# Reading a nanobody interface, substitution by substitution

The target is a carboxypeptidase-like regulatory domain-containing protein from an uncultured Maribacter species, or possibly one domain of it. Its binding site consists of strand residues and an adjoining loop.

Target sequence: MKNIFLACLLLVSTHIFSQDNGSVKGKIVDVTMNNEPLLYANVALKDSERKVQTNFHGNFEINNLTAGEHIIVVSYPGYETIEVPVVVVNNTITKVDKGLSAIALNLEDLYIANKEQTTIAFENISAKKEGTK

Starting nanobody (VHH): EVQLQASGGGLVQAGGSLRLSCAASGSVYGLSTVAWYRQSPGKERELVAKSAAGTINYADSVKGRFTISNDAAKNTVDLQMNSLKPEDTAVYYCNALAVKLRGREVTVDDVWGQGTQVTVSS

This is the structural model for those sequences.
């Protein structure tokens, strides 16, 4: 039976292969704790679902990156978030070593300022952003 | 260690033009995320032009008058400034990510040039 194999030639047309063979490796340390390794810090690509965590030694690795400019977002609960611009080159490893600082002192300062009717530079920003969201 | 050298500043009449140039010294694979900033007396440093990831952004005050460009072969970043105004008077600083490649390892440093004075007389 000759059928109607109307082959739906689905041309997945898009692309010449983009090369995804660069990587970023590095270490995150806790600046507040004398640059000890920071375990389980989140390391993500900005505007991407790609993320990893630092290991017991504070090390991380993101593989299979396209060549070009990327932004790495490093975060940990209770710590300041940093954005790190990096450049990835095909068939290479880009090294990134950074430290995070805890923000507990900043939260405590805002808390004290709110209780004592003193002026504090960040009170309105933090309270209003929280109320607006 | 990579350093940036900014040049091309000077005194020019309002309506005139200048071309600033910023050159990398030292061993460099390339420059990325290139920018020009300026600082007028008594003001904070402000972004003038930035080229990153194929996108170019200009401060509103310089759009249509300034053009950032780079020459990958020479590792230079230029700022063409046309239709200059007295309010463009400032020290101009270049900034870039300096990319170094050794074997299969990349390191990236955020580097700044020394300022170059631009003075626009009325």
């Amino acid at each position: 039976m000759k059928n109607i194999f109307l082959a739906c030639l689905l041309l997945v047309s898009t692309h010449i292969f983009s090369q995804d063979n660069g990587s970023v490796k590095g270490k995150i340390v806790d600046v507040t704790m004398n640059n000890e390794p920071l375990l389980y810090a989140n390391v993500a690509l900005k505007d991407s679902e790609r993320k990893v965590q630092t290991n017991f030694h504070g090390n991380f690795e993101i593989n299979n990156l396209t060549a070009g400019e990327h932004i790495i977002v490093v975060s940990y609960p209770g710590y300041e978030t940093i954005e790190v611009p990096v450049v990835v080159v095909n068939n290479t490893i880009t090294k990134v070593d950074k430290g995070l600082s805890a923000i507990a002192l900043n939260l405590e300062d805002l808390y004290i300022a709110n209780k004592e009717q003193t002026t504090i530079a960040f009170e309105n920003i933090s309270a209003k952003k929280e109320g607006t969201k | 260690e990579v350093q940036l050298q900014a040049s091309g500043g000077g005194l020019v009449q309002a309506g005139g033009s200048l071309r600033l140039s910023c050159a990398a010294s030292g061993s460099v694979y390339g420059l990325s995320t290139v920018a020009w900033y300026r600082q007028s007396p008594g003001k904070e440093r402000e972004l003038v032009a930035k080229s990153a990831a194929g996108t170019i952004n200009y401060a509103d005050s310089v759009k249509g008058r300034f053009t950032i460009s780079n020459d990958a072969a020479k590792n230079t970043v230029d700022l063409q400034m046309n239709s200059l105004k007295p309010e463009d008077t400032a020290v101009y600083y270049c900034n870039a990510l300096a990319v170094k490649l050794r074997g299969r390892e990349v390191t990236v440093d955020d580097v700044w040039g020394q300022g170059t004075q631009v003075t626009v007389s009325s």

Numbering is sequential along each chain and follows no antibody scheme. On the target, the strands contribute E69, I71, P85 to V87 and I93 to V96, and the loop contributes V89, N91 and T92. The binder meets them with all three CDRs.

Nothing here is measured: structures and binding effects alike are computational predictions. Each trial is made from, and compared with, the best design so far, called the working design.

## Trial 1: G30S

Problem: Does predicted binding get worse or better with G30S in the binder's CDR1?

Solution: Worse, most likely. Neither glycine nor serine keeps in contact with the target, so local contacts do not explain the result. Farther away, binder V108 loses its contact with target V87, which may contribute. The starting design stays.

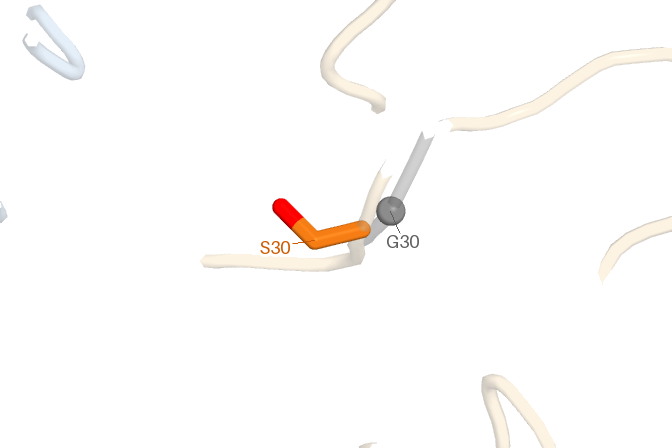
G30S, with no target residue near enough to draw; close-ups show the old side chain in gray, the new one in orange and target residues in blue. Only one of the repeated predictions is pictured each time, with dashes for its possible hydrogen bonds; the text follows the consensus of the predictions, so the two can differ.

## Trial 2: V108Q

Problem: Predict the consequence of V108Q, in CDR3, for target engagement.

Solution: Probably much stronger engagement. Valine only rests against target V87. Glutamine hydrogen-bonds to the backbone of target P85 and V87 and lies against V86 and T94. Its amide can both donate and accept hydrogen bonds, which plausibly suits an exposed strand edge.

Elsewhere, binder T33 gives up hydrogen bonding to target E69 and settles against P85, binder A53 meets target I71, and binder E105 loses its salt bridge to target K95. V108Q enters the working design.

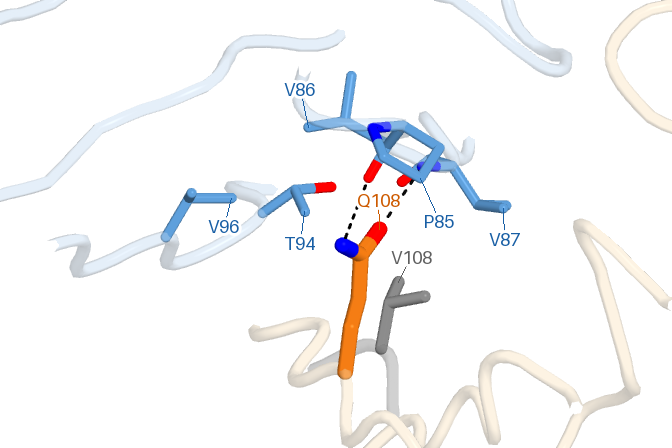
V108Q beside target P85, V86, V87, T94 and V96.

## Trial 3: A53V and L101I

Problem: Would A53V in CDR2 with L101I in CDR3 make a stronger or a weaker candidate?

Solution: Neither; the prediction is about the same. V53 keeps alanine's backbone hydrogen bond to target E69 and its contact with I71, and adds packing against E69. Binder L101 only grazes target T92, whereas isoleucine reaches V89. The added contact brings no net gain, and neither substitution is kept.

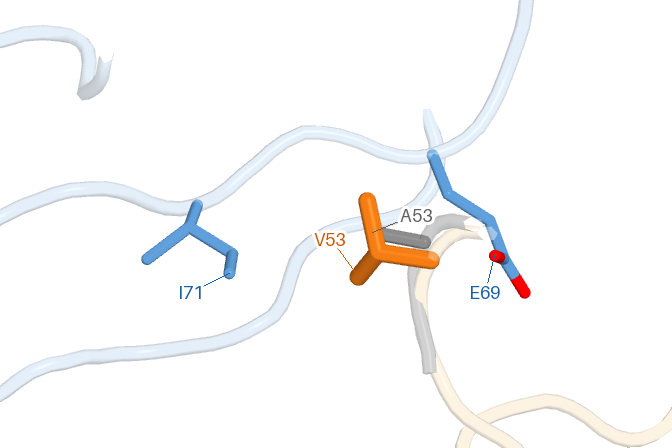
A53V beside target E69 and I71.

## Trial 4: S32E and V106I

Problem: Rate S32E in CDR1 with V106I in CDR3: does the pair help, hurt or leave predicted binding alone?

Solution: It hurts, by a large margin. Binder S32 hydrogen-bonds to target E69. Glutamate presses against E69 and V87, but replaces that bond with neighboring negative charges. I106 preserves valine's contacts with target V89, T92 and T94 and its backbone bonds to I93 and K95. Repulsion is the likelier cause, though this trial cannot separate the substitutions. Both are dropped.

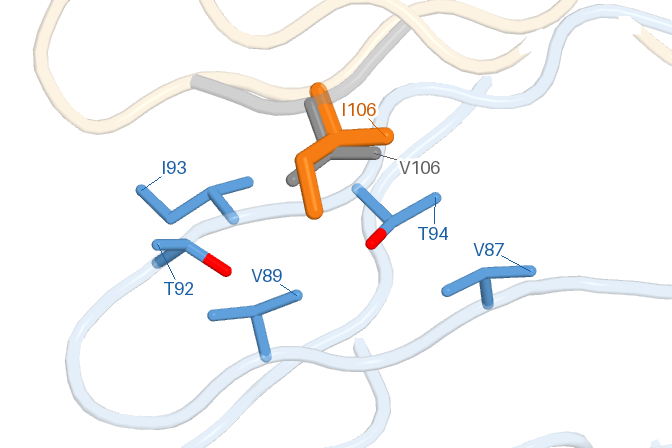
V106I beside target V87, V89, T92, I93 and T94.

## Trial 5: G30S and A53V

Problem: Rate G30S with A53V as positive, negative or null for predicted affinity.

Solution: Null, most likely. Binder S30 again has no lasting contact, while V53 keeps the backbone bond to target E69 and lies against E69 and I71. The earlier cost of G30S does not show here, so it may depend on the surrounding sequence. The working design stands.

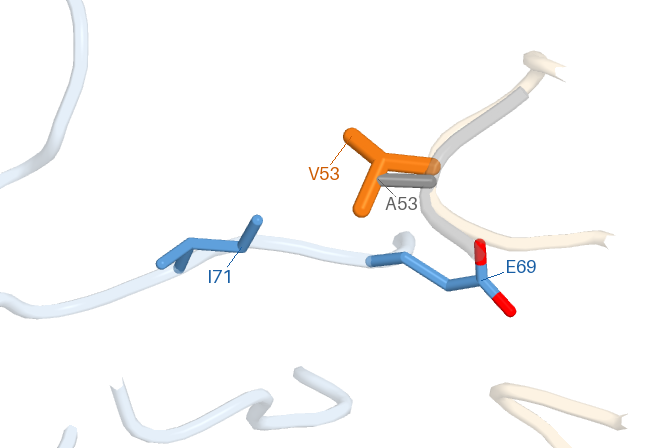
A53V with target E69 and I71.

## Trial 6: Y29L and A53R

Problem: Does predicted binding get worse or better with Y29L in CDR1 and A53R in CDR2?

Solution: Most likely neither. Binder Y29 rests on target V89, which the shorter leucine scarcely reaches. R53 keeps the backbone bond to target E69, lies along E69 and I71, and adds a salt bridge to D47. A loss and a gain may cancel, or both may matter little. Neither is carried forward.

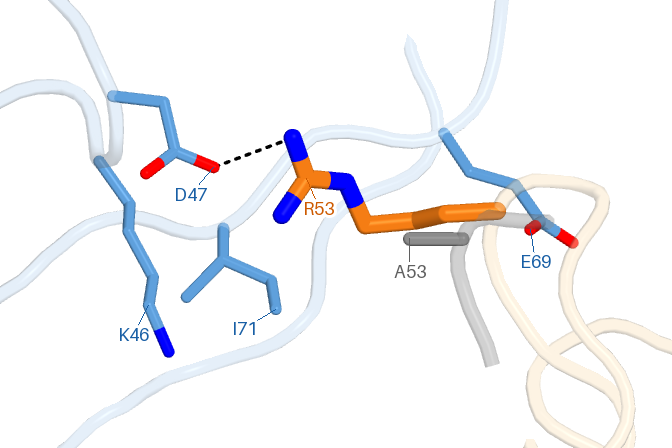
A53R among target K46, D47, E69 and I71.

## Trial 7: A53V

Problem: Predict the consequence of A53V alone for target engagement.

Solution: Probably no change. The bond to target E69 uses the binder's backbone, so valine makes it just as alanine does. Both touch target I71, and valine's extra contact with E69 appears to add little. Alanine stays.

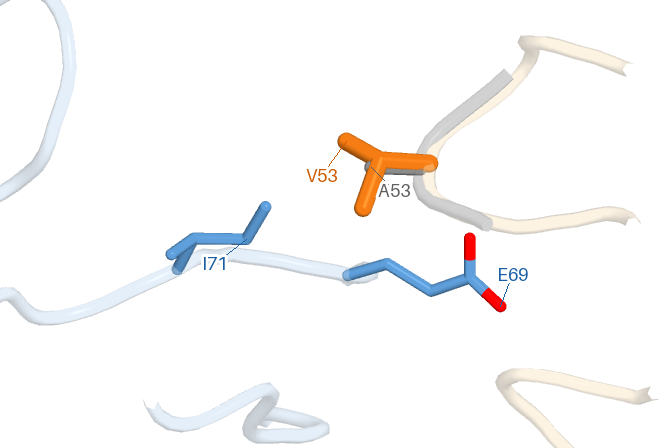
A53V next to target E69 and I71.

## Trial 8: E105L

Problem: Would E105L, in CDR3, make a stronger or a weaker candidate?

Solution: Neither; it seems equivalent in the model. In the working design, binder E105 lies against target K95 without a salt bridge. Leucine only brushes target I93 and K95. Losing both the charge and the closer contact has no evident cost, suggesting that this side chain contributes little. E105 remains.

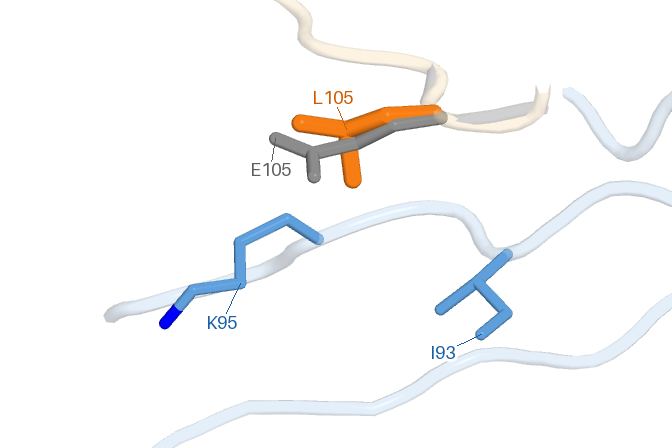
E105L beside target I93 and K95.

## Trial 9: G30S and A53S

Problem: Rate G30S with A53S for predicted binding: helps, hurts or neutral?

Solution: Neutral. Binder S30 still finds no regular partner. S53 keeps the backbone bond to target E69 and adds a side-chain hydrogen bond to it, but loses alanine's contact with I71. Binder Q108 also loses touch with target T94. The exchange yields no advantage, and neither substitution is kept.

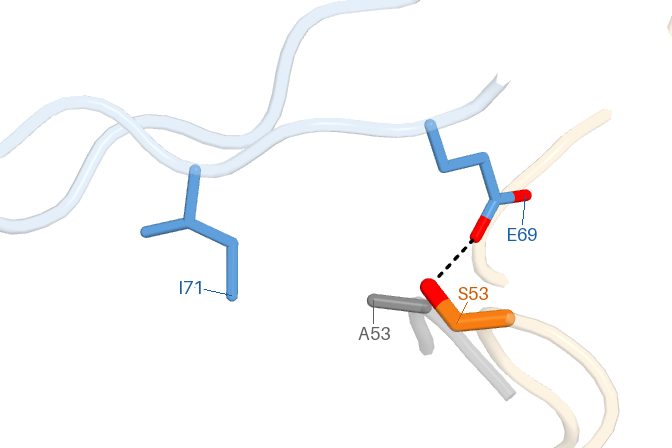
A53S beside target E69 and I71.

## Trial 10: A53S

Problem: Rate A53S alone as positive, negative or null for predicted affinity.

Solution: Null, most likely. This time serine makes only the backbone bond to target E69, and the I71 contact is again gone. Apparently the extra hydrogen bond is unreliable, and this position need not touch I71. The working design is unchanged.

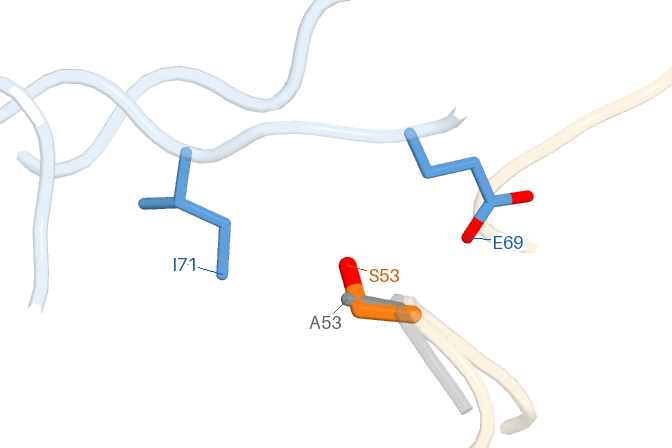
A53S next to target E69 and I71.

## Trial 11: A52V and K100L

Problem: Does predicted binding get worse or better with A52V in CDR2 and K100L in CDR3?

Solution: Better, most likely. Binder A52 hardly reaches target E69, whereas valine nestles against I71 and P85, nonpolar partners well suited to its branched side chain. At binder position 100, neither lysine nor leucine holds a contact with the target. The new packing is the visible explanation, but neither substitution is tested alone, and K100L could act indirectly. Both join Q108 in the working design.

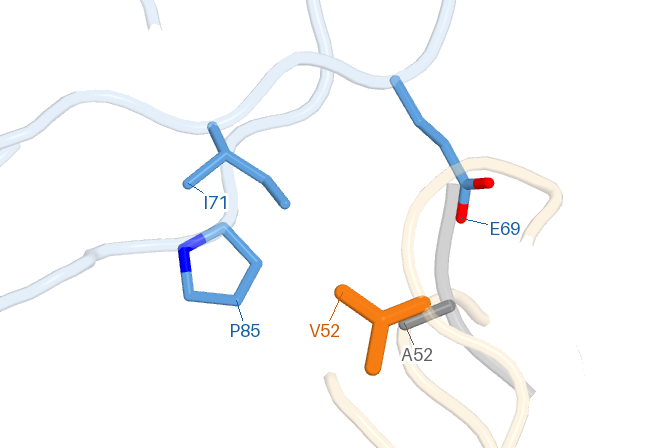
A52V beside target E69, I71 and P85.

## Trial 12: V99M and V106Y

Problem: Predict the consequence of V99M with V106Y, both in CDR3, for target engagement.

Solution: Probably much weaker engagement. M99 retains valine's contact with target V87 and extends to T94. Y106 keeps the backbone bonds to target I93 and K95 and the contact with T92, but loses V89 and T94. Binder R104 loses its backbone bond to target I93, while binder E105 leaves target K95 and forms a salt bridge with K25.

The ring may be too bulky here, disturbing the pairing between CDR3 and the target strand, although methionine could share the blame. Both are dropped.

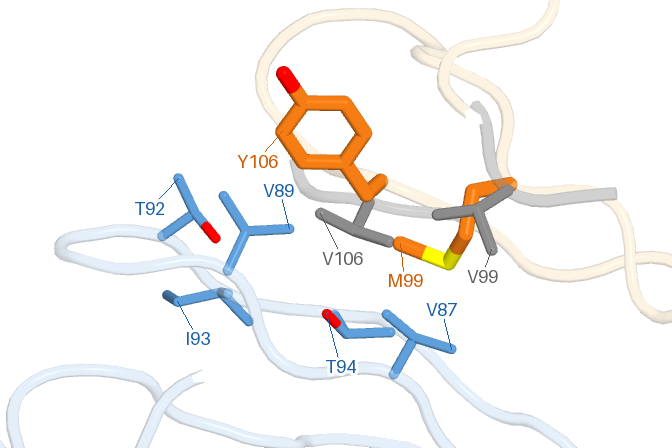
V106Y and V99M with target V87, V89, T92, I93 and T94.

## Trial 13: A53E

Problem: Would A53E make a stronger or a weaker candidate?

Solution: Weaker, the prediction suggests. Glutamate keeps the backbone bond to target E69 and the contact with I71, and spreads onto E69 and H70. Meanwhile, binder V52 loses target P85. That loss may be the cost, and an acid beside target E69 may add to it. Alanine stays.

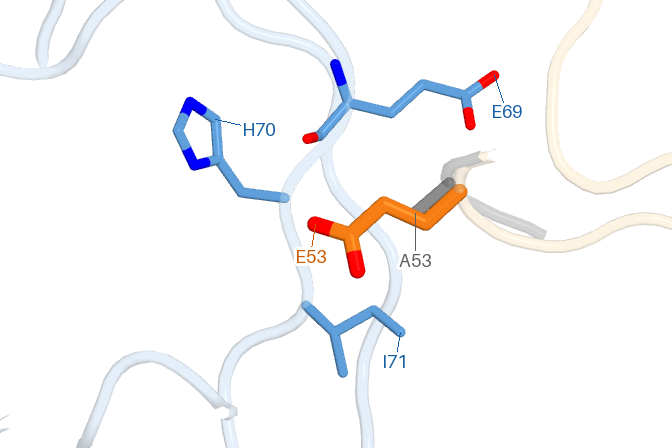
A53E beside target E69, H70 and I71.

## Trial 14: A53Y

Problem: Rate A53Y for predicted binding: helps, hurts or neutral?

Solution: It hurts. Tyrosine lies against target E69, H70, I71 and P85 and hydrogen-bonds to the backbone of H70 and V86. However, alanine's backbone bond to E69 is lost, as is the contact between binder V52 and target P85.

Size alone is an incomplete explanation, since arginine is tolerated in trial 6, where position 52 is still alanine. Like glutamate, tyrosine may displace its neighbor V52. The working design stands.

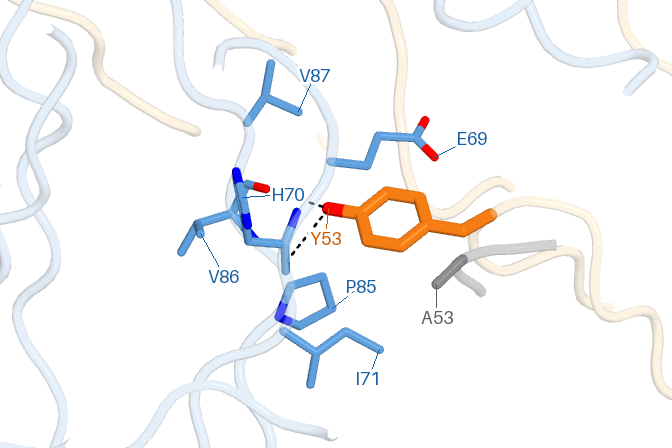
A53Y, with the old binder laid onto the new pose, among target E69, H70, I71, P85, V86 and V87.

## Trial 15: Y29L and Q108V

Problem: Rate Y29L with Q108V as positive, negative or null for predicted affinity.

Solution: Strongly negative, most likely. The variant cannot be placed reliably on the target, so its contacts are unknown. It gives up the tyrosine that rests on target V89 and the glutamine that bonds to the backbone of P85 and V87. Trials 2 and 6 point toward losing glutamine as the main cause, though this pair does not isolate it. Neither is kept.

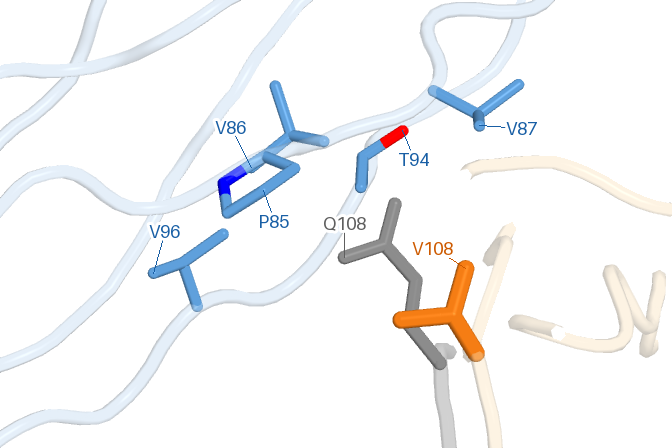
Q108V with target P85, V86, V87, T94 and V96.

## Trial 16: S32E

Problem: Does predicted binding get worse or better with S32E alone?

Solution: Much worse, most likely. Serine's hydrogen bond to target E69 again gives way to a close approach of like charges. Glutamate touches target V87, and binder T33 regains a hydrogen bond to E69, but these do not compensate. S32E is thus enough to cause a large predicted loss, supporting the reading of trial 4. Serine stays.

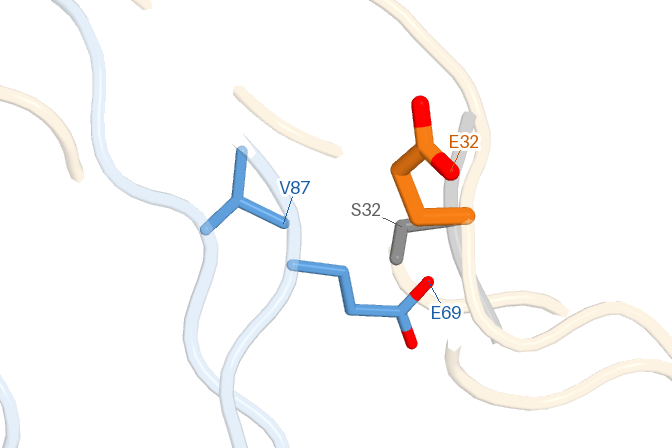
S32E beside target E69 and V87.

## Trial 17: V99I

Problem: Predict the consequence of V99I, in CDR3, for target engagement.

Solution: Probably no change. Valine and isoleucine are both branched and nonpolar, and both sit against target V87. The extra carbon finds no new partner, and valine stays.

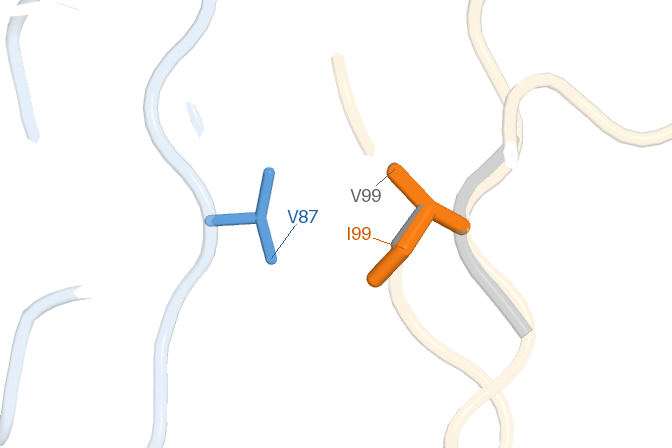
V99I beside target V87.

## What this target wants

The best design overall comes from trial 11 and carries A52V, K100L and V108Q. It is predicted to bind far better than the starting nanobody, and its interface is modelled with confidence.

Final sequence: EVQLQASGGGLVQAGGSLRLSCAASGSVYGLSTVAWYRQSPGKERELVAKSVAGTINYADSVKGRFTISNDAAKNTVDLQMNSLKPEDTAVYYCNALAVLLRGREVTQDDVWGQGTQVTVSS

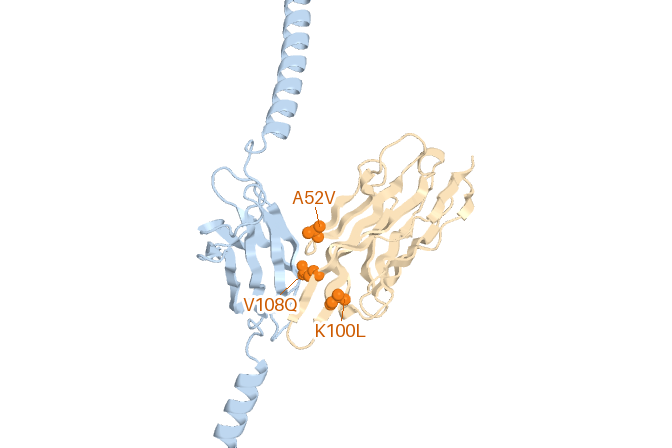
The final complex, with the target pale blue, the binder pale orange and the side chains that differ from the start as orange spheres.

The predictions favor a CDR3 that hydrogen-bonds to the target's backbone. The clearest gain comes from glutamine at binder position 108, bonding to target P85 and V87. Binder R104 and V106 pair with the strand at target I93 and K95, and a compact nonpolar side chain at 106 appears to suit target V89, T92 and T94. Valine or isoleucine at binder position 99 covers target V87.

Around target E69, the predictions favor a small, neutral hydrogen-bond donor at binder position 32 and a small residue at 53 that preserves the backbone bond. Valine at binder position 52, introduced together with L100, fits against target I71 and P85. The side chain at binder position 105 appears less demanding.

The predictions argue against acids near target E69, especially at binder position 32, and against substitutions at 53 that draw V52 away from target P85. They also disfavor tyrosine at 106 combined with methionine at 99. Added contacts are a poor bargain when they disturb those already holding the interface together.